Reading a minibinder interface on a deazaflavin-dependent oxidoreductase

The target is a nitroreductase family deazaflavin-dependent oxidoreductase from Amycolatopsis, or possibly one domain of it. The site spans strands, loops and a short helical stretch, and an 86-residue minibinder lays its third helix across it. The structures and outcomes here are all computed, and no binding has been measured.

Target sequence: MIFLTTTGARTGKKHRVTLGALDIDGRLVVVASAMGSPKHPAWYHNLRHNPLVTVETEAETFEAEAVLPPDRDELFAAVVEREPGFADYQARTTRVLPVVELRRLDG

Starting binder: SLASLLKKLEKKLKDFKKALKKGLKKGASKKTIKKIIKKYDKQINKLIKKTEKAIVKLGAYNLMEIVANIAQDADDAAADALAAYD

Here is the predicted structure of the unmutated complex.
């Protein structure tokens, strides 16, 4: 579990949400599944508007860029291998569940 | 209960949106709209905090996303209402 802070696309206000995150071969990944609901979650819309996010893990807090990786399908398959419930979420909806990679910005 | 808190939070959001719509339809001033926003912001944030505490206590962390969506929807509704005065 992580805390993801995004900037509200309409208001510019910060919004903090608790999300499950996976480490896939050193890549920190979150899925905009909203448990298979028909609409993307608010945090996904926010990071599409402003990709600069704050990530809080148990160990650290850091700034990141939220990226939609071109290998989304391979990453989603890896997510399903580790957490099969994401296949159920995908089956509940016609939208393609976005896979978001959180790339640390610290130099 | 957690189900009761979620229901109250959803109702408060609905009531907020209804109050904004009614005020705009009646030609309320920007000051009046801001007053409605401030009133409901206090009530919604109080319910959010209570609901988050209940989620943590029960370990129902998957429900945090629902609370976050309601919080953002409230902020968006306020912004939409104030945009009428730009």
């Amino acid at each position: 579990m992580i805390f993801l802070t995004t900037t509200g696309a309409r208001t510019g206000k910060k919004h903090r949400v608790t999300l499950g995150a996976l480490d896939i071969d050193g890549r920190l990944v979150v899925v905009a599944s909203a448990m298979g609901s028909p609409k993307h979650p608010a945090w996904y819309h926010n990071l599409r508007h402003n990709p600069l996010v704050t990530v809080e893990t148990e160990a650290e807090t850091f700034e990141a860029e939220a990226v939609l990786p071109p290998d989304r399908d391979e990453l989603f398959a890896a997510v399903v291998e580790r957490e099969p419930g994401f296949a159920d979420y995908q089956a509940r909806t016609t939208r393609v569940l976005p896979v978001v990679e959180l790339r640390r910005l610290d130099g | 209960s957690l189900a009761s808190l979620l229901k109250k939070l959803e109702k408060k959001l609905k009531d907020f949106k209804k109050a904004l719509k009614k005020g705009l339809k009646k030609g309320a001033s920007k000051k009046t709209i801001k007053k409605i926003i401030k009133k409901y912001d206090k009530q919604i944030n109080k319910l959010i905090k209570k609901t988050e505490k209940a989620i943590v206590k029960l370990g129902a962390y998957n429900l945090m996303e629902i609370v976050a969506n309601i919080a953002q929807d409230a902020d968006d509704a306020a912004a939409d209402a104030l945009a009428a005065y730009d």

At the start, binder Tyr61, Asn62 and Met64 touch target Met1, Met35 and Thr18, respectively. Binder Glu65, Asn69 and Gln72 hydrogen bond to target Trp43, the Ala42 backbone and Asn46, in that order, and binder Asp80 forms a salt bridge with target Arg10. Mutations are always in the binder. Each variant is built on and compared with the best design so far, which I call the reference, and is discarded unless I say it is kept.

What is modeled first is Ala60Phe, and it appears to leave binding about the same. This binder loop position makes no steady target contact with either side chain, so the ring seems to have little to offer here.

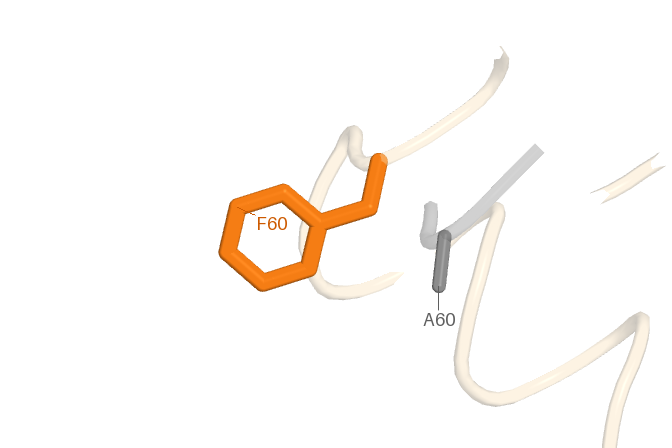
Ala60Phe, with no target residue near enough to draw; close-ups show old side chains in gray, new ones in orange and target residues in blue. These views use one predicted model apiece and draw its polar contacts as dashes; only those that persist from model to model count as bonds in the text.

By the model's reckoning, Ile66Val + Gln72Glu + Asp75Glu is a weaker binder than the reference, with no reliable placement on the target. Ile66 only grazes target Met35, while Gln72 and Asp75 both lie against target His15. Glutamate lacks glutamine's hydrogen bond donor, which could matter at target Asn46, but the three effects cannot be separated.

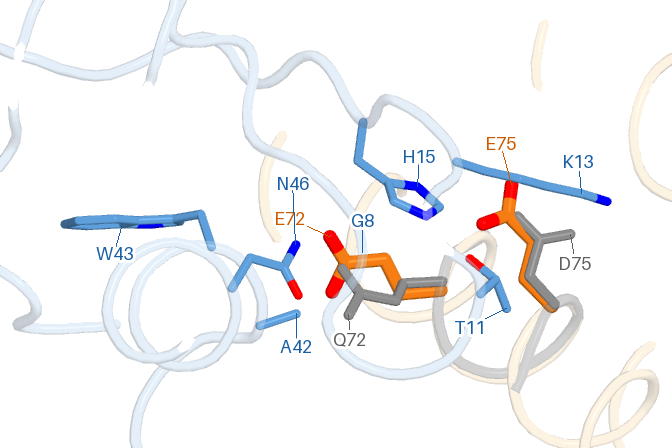
Gln72Glu and Asp75Glu laid onto the earlier pose, near target Lys13, His15, Ala42 and Asn46.

With Asn69His, predicted binding goes down, and the pose becomes uncertain. Asn69 hydrogen bonds to the backbone of target Ala42, and a bulkier ring probably cannot reproduce that close approach.

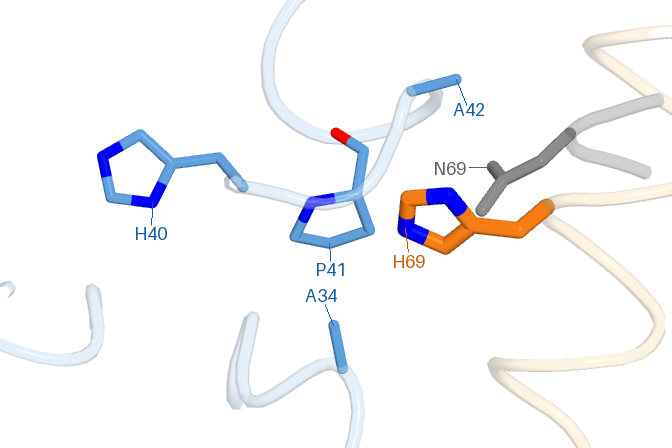
Asn69His beside target Ala34, His40, Pro41 and Ala42.

Modeling Asn62Val + Glu65Thr suggests impaired binding, again without a dependable pose. Asn62 rests on target Met35, and Glu65 lies against target Val17, Pro41 and Trp43. Threonine may be too short to keep the Trp43 hydrogen bond, and both replacements are beta-branched, which helices tend to dislike.

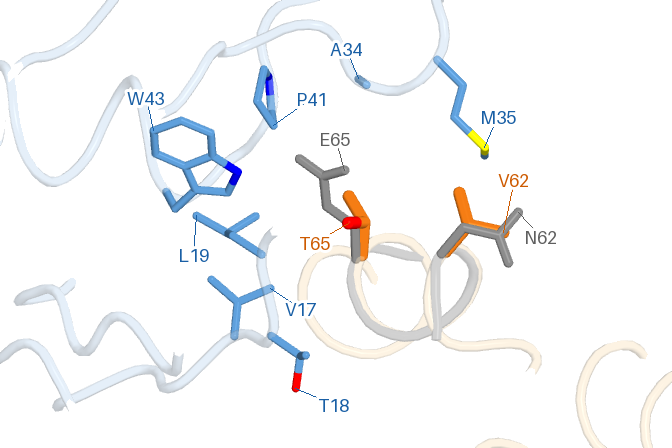
Glu65Thr and Asn62Val laid onto the earlier pose, near target Val17, Met35, Pro41 and Trp43.

The model rates Asn62Pro a stronger binder than the reference. Proline keeps the contact with target Met35, and binder Glu65 gains a hydrogen bond to the target Ala34 backbone. Proline is well suited to the first turn of a helix, so it may steady the start of helix 3 while offering methionine a nonpolar surface. This variant is kept as the reference.

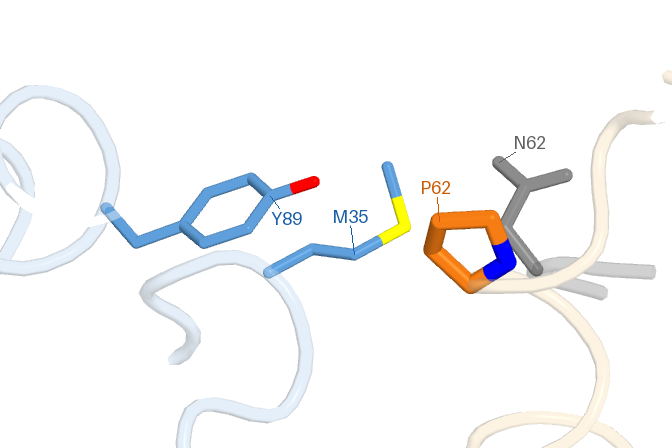
Asn62Pro with target Met35 and Tyr89.

Predicted binding with Tyr61Asn + Gln72Thr drops sharply, and no convincing pose remains. The ring that covers target Met1 is gone, as is the long amide that lies along target His15 and Ala42 to reach Asn46. Either loss could be responsible.

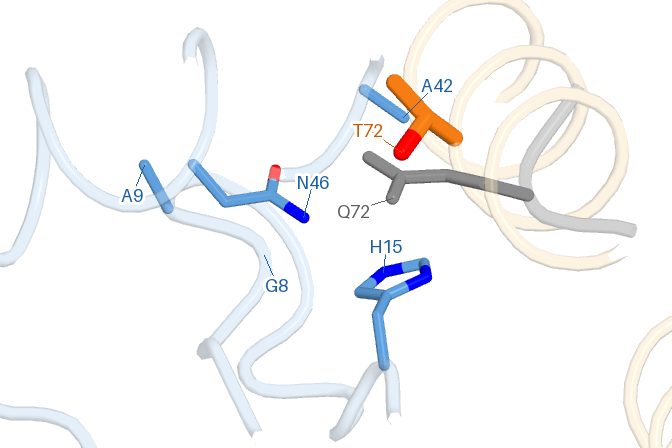
Gln72Thr near target His15, Ala42 and Asn46.

Pro62Trp + Ala68Ile + Asp76Thr appears in the model to impair binding severely. In the reference these positions touch target Met35, Val17 and Arg10, respectively. Added bulk at 62 or 68, or lost charge beside the arginine, could each hurt, but the pose is too uncertain to tell.

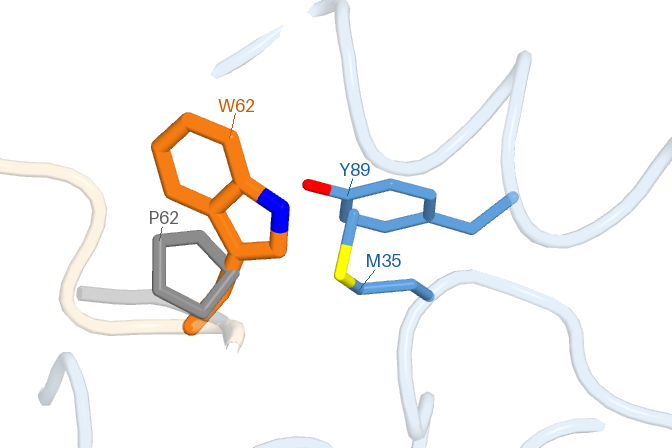
Pro62Trp laid onto the earlier pose, with target Met35 and Tyr89.

Glu65Val is reckoned a far weaker binder than the reference, and its placement is unreliable. Glu65 at this stage touches target Leu19 and hydrogen bonds to both Trp43 and the Ala34 backbone. Valine can make neither bond, and in this sequence apparently nothing compensates.

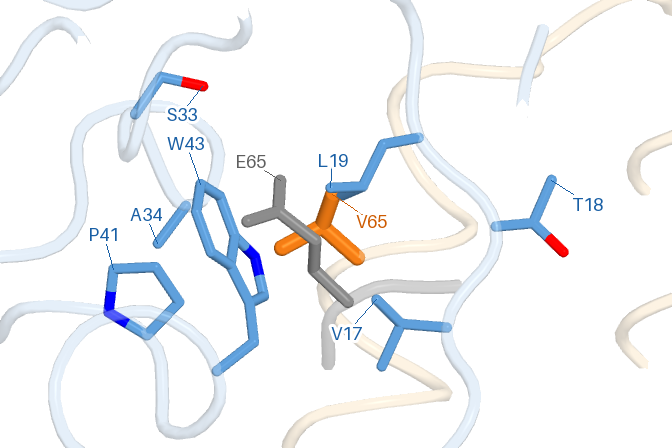
Glu65Val among target Val17, Leu19, Ala34, Pro41 and Trp43.

With Ala60Phe + Asn69Asp, predicted binding goes up a great deal. Phe60 still has no steady target contact, and Asp69 keeps the hydrogen bond to the target Ala42 backbone. Since Ala60Phe alone changed little in the starting design, aspartate is the likelier cause, though it is not tested alone. Ala42 lies at the beginning of a target helix, where a carboxylate can be a good partner for an exposed backbone NH. Both mutations are carried forward.

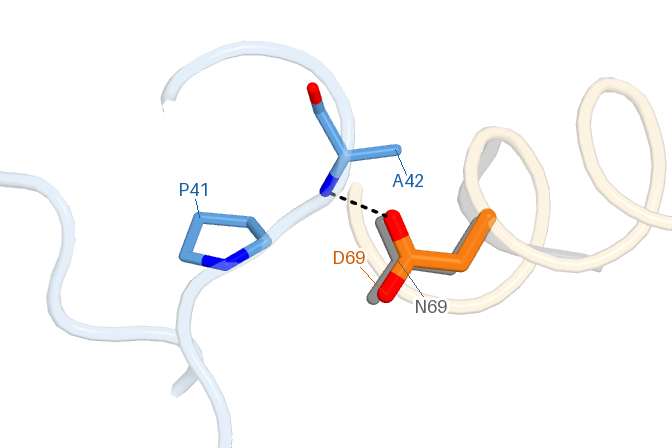
Asn69Asp beside target Pro41 and Ala42.

What is modeled next is Gln72Ile, which appears to damage binding badly and leaves no trustworthy pose. Glutamine both lies against target His15 and Ala42 and hydrogen bonds to Asn46. A branched hydrocarbon has no polar tip, and probably fits the space differently too.

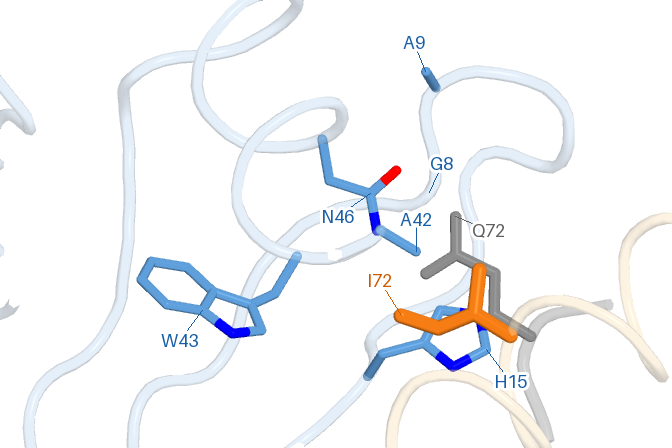
Gln72Ile near target His15, Ala42, Trp43 and Asn46.

By the model's reckoning, Leu63Val + Gln72Asn + Asp76Asn binds far more weakly than the reference. Yet Val63 still touches target Met35, Asn76 still touches Arg10, and Asn72 keeps the Asn46 hydrogen bond and adds one to His15. The contacts do not explain the drop, although a shorter reach at 72 or lost charge at 76 might.

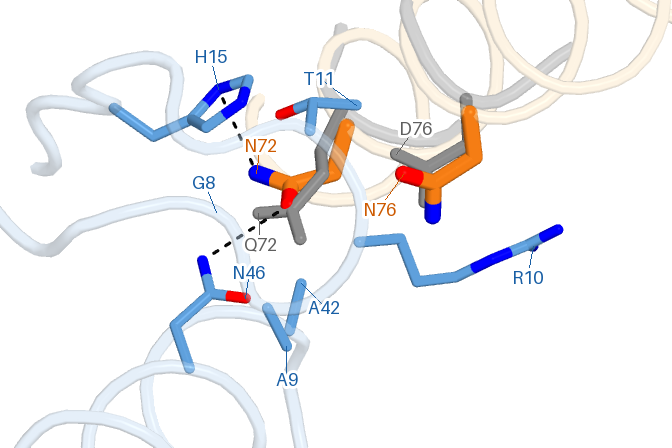
Gln72Asn and Asp76Asn with target Arg10, His15, Ala42 and Asn46.

Under Pro62Asn + Asp69Phe + Asp80Ala, predicted binding falls steeply, and the binder has no settled position. Together they remove the proline on target Met35, the hydrogen bond partner for Ala42 and the salt bridge to Arg10, so no single culprit can be named.

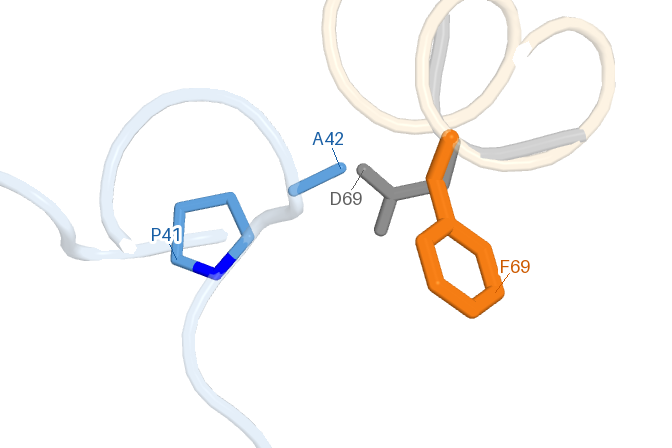
Asp69Phe laid onto the earlier pose, beside target Pro41 and Ala42.

Modeling Met64His + Asp76Trp + Asp80Gln suggests greatly impaired binding. His64 stays on target Thr18 and Trp76 on Arg10, but Gln80 loses the salt bridge and all steady contact. Removing both acids near that arginine is a plausible cause, though the histidine may contribute.

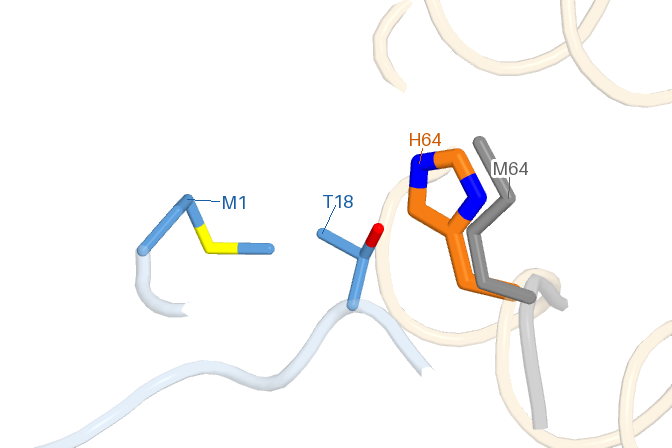
Met64His with target Met1 and Thr18.

The model finds Asp41Met + Leu63Ala about as good a binder as the reference. Binder position 41, in helix 2, has no steady target contact before or after. Ala63 only brushes target Met35 where leucine rested on it, but binder Phe60 now touches that methionine and may make up the difference.

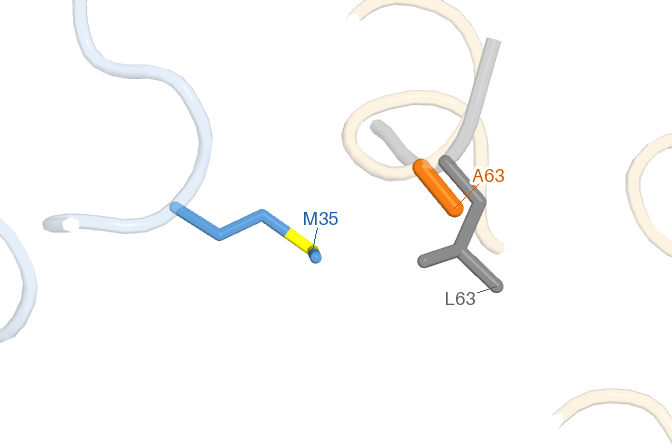
Leu63Ala beside target Met35.

With Tyr61Phe, predicted binding more or less stays put. Either ring lies against target Met1, which suggests that the hydroxyl adds little.

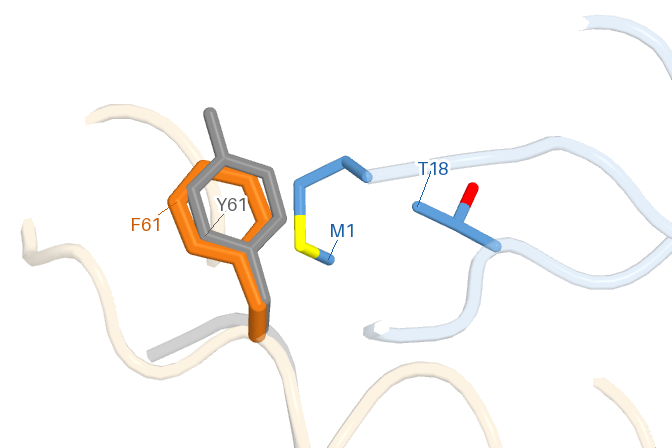
Tyr61Phe with target Met1 and Thr18.

Glu65Gly + Asp69His appears in the model to weaken binding drastically, with no reliable pose. Glycine gives up the side chain that engages target Leu19, Ala34 and Trp43, and tends to loosen a helix. Histidine, already unfavorable at 69 on its own, replaces the small partner of target Ala42.

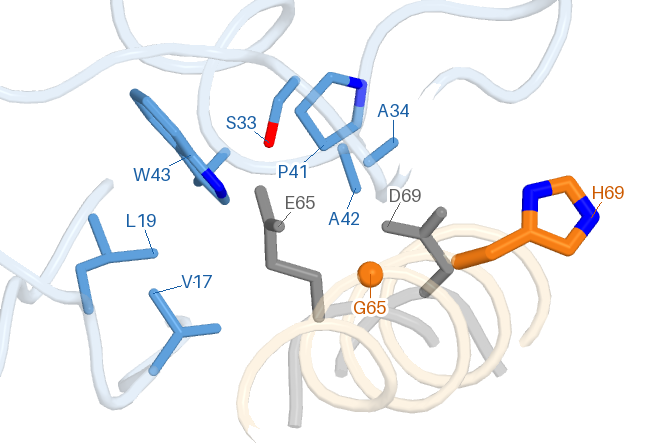
Glu65Gly and Asp69His near target Leu19, Ala34, Pro41, Ala42 and Trp43.

Glu10Lys + Asp41Met + Glu65Val is reckoned a stronger binder than the reference. Binder positions 10 and 41, in helices 1 and 2, make no steady target contact with old or new side chains. Val65 trades glutamate's hydrogen bonds for nonpolar contact with target Ala34, Pro41 and Trp43, and binder Asp69 now also lies against Pro41.

Why does Glu65Val fare so differently from before? Perhaps Asp69 now anchors the helix well enough to make those bonds dispensable, and losing a neighboring negative charge helps. The two distant mutations could also matter, so valine cannot take sole credit. All three are kept.

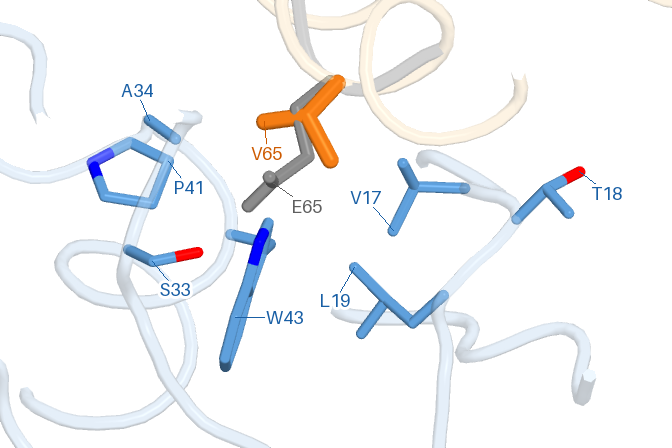
Glu65Val with target Leu19, Ala34, Pro41 and Trp43.

With Pro62Trp, predicted binding goes down. Tryptophan still touches target Met35, and binder Ile66 joins it there, but Val65 loses contact with target Trp43. The large ring may shift the helix, and any steadying by proline is gone.

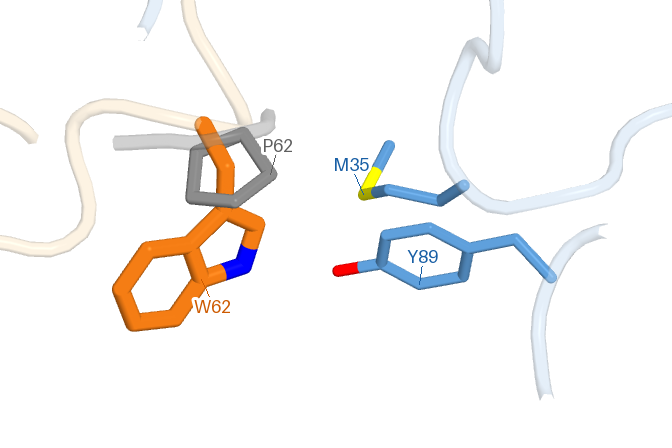
Pro62Trp beside target Met35 and Tyr89.

What is modeled with Gln72Leu + Asp80Thr is a severe loss of binding, with no credible pose. Leucine cannot hydrogen bond to target Asn46, and threonine cannot form a salt bridge with Arg10. Both may contribute.

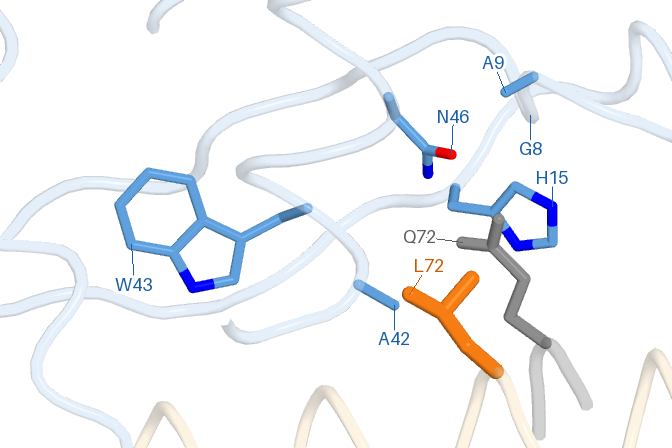
Gln72Leu near target His15, Ala42 and Asn46.

The best design overall carries Glu10Lys + Asp41Met + Ala60Phe + Asn62Pro + Glu65Val + Asn69Asp. It is predicted to bind far better than the start, with a confidently modeled interface.

Final binder: SLASLLKKLKKKLKDFKKALKKGLKKGASKKTIKKIIKKYMKQINKLIKKTEKAIVKLGFYPLMVIVADIAQDADDAAADALAAYD

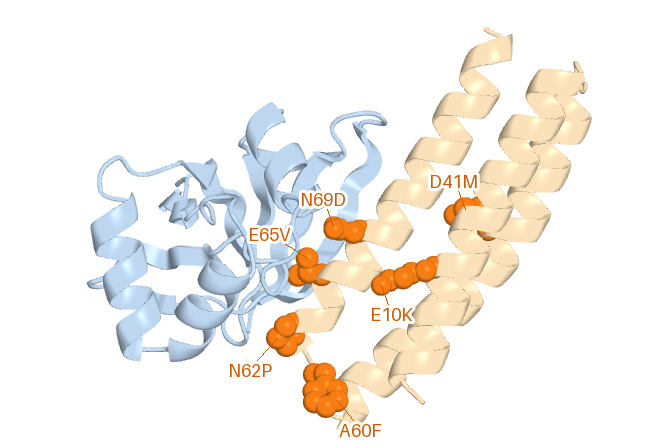
The final complex, with the target in pale blue, the binder in pale orange and side chains that differ from the start as orange spheres.

For this target, the predictions favor a helix with a largely nonpolar beginning. That means an aromatic ring at binder position 61 on target Met1, and proline rather than tryptophan at 62 on Met35. Leu63, Met64 and Ala68 sit on target Met35, Thr18 and Val17, with less evidence that those exact side chains are needed. Position 65, facing target Ala34 and Trp43, depends on context: glutamate is favored in the earlier sequence, and valine works alongside Asp69 and the other final mutations.

Further along, the predictions favor precise polar partners: aspartate at 69 for the target Ala42 backbone, and glutamine at 72 for His15 and Asn46. They also favor keeping the acids, with Asp75 forming a salt bridge to target Lys13 in the final model and Asp76 and Asp80 meeting Arg10, although these were only ever mutated in combination. Avoid rings at 69, replacing Gln72, and stripping negative charge from around target Arg10.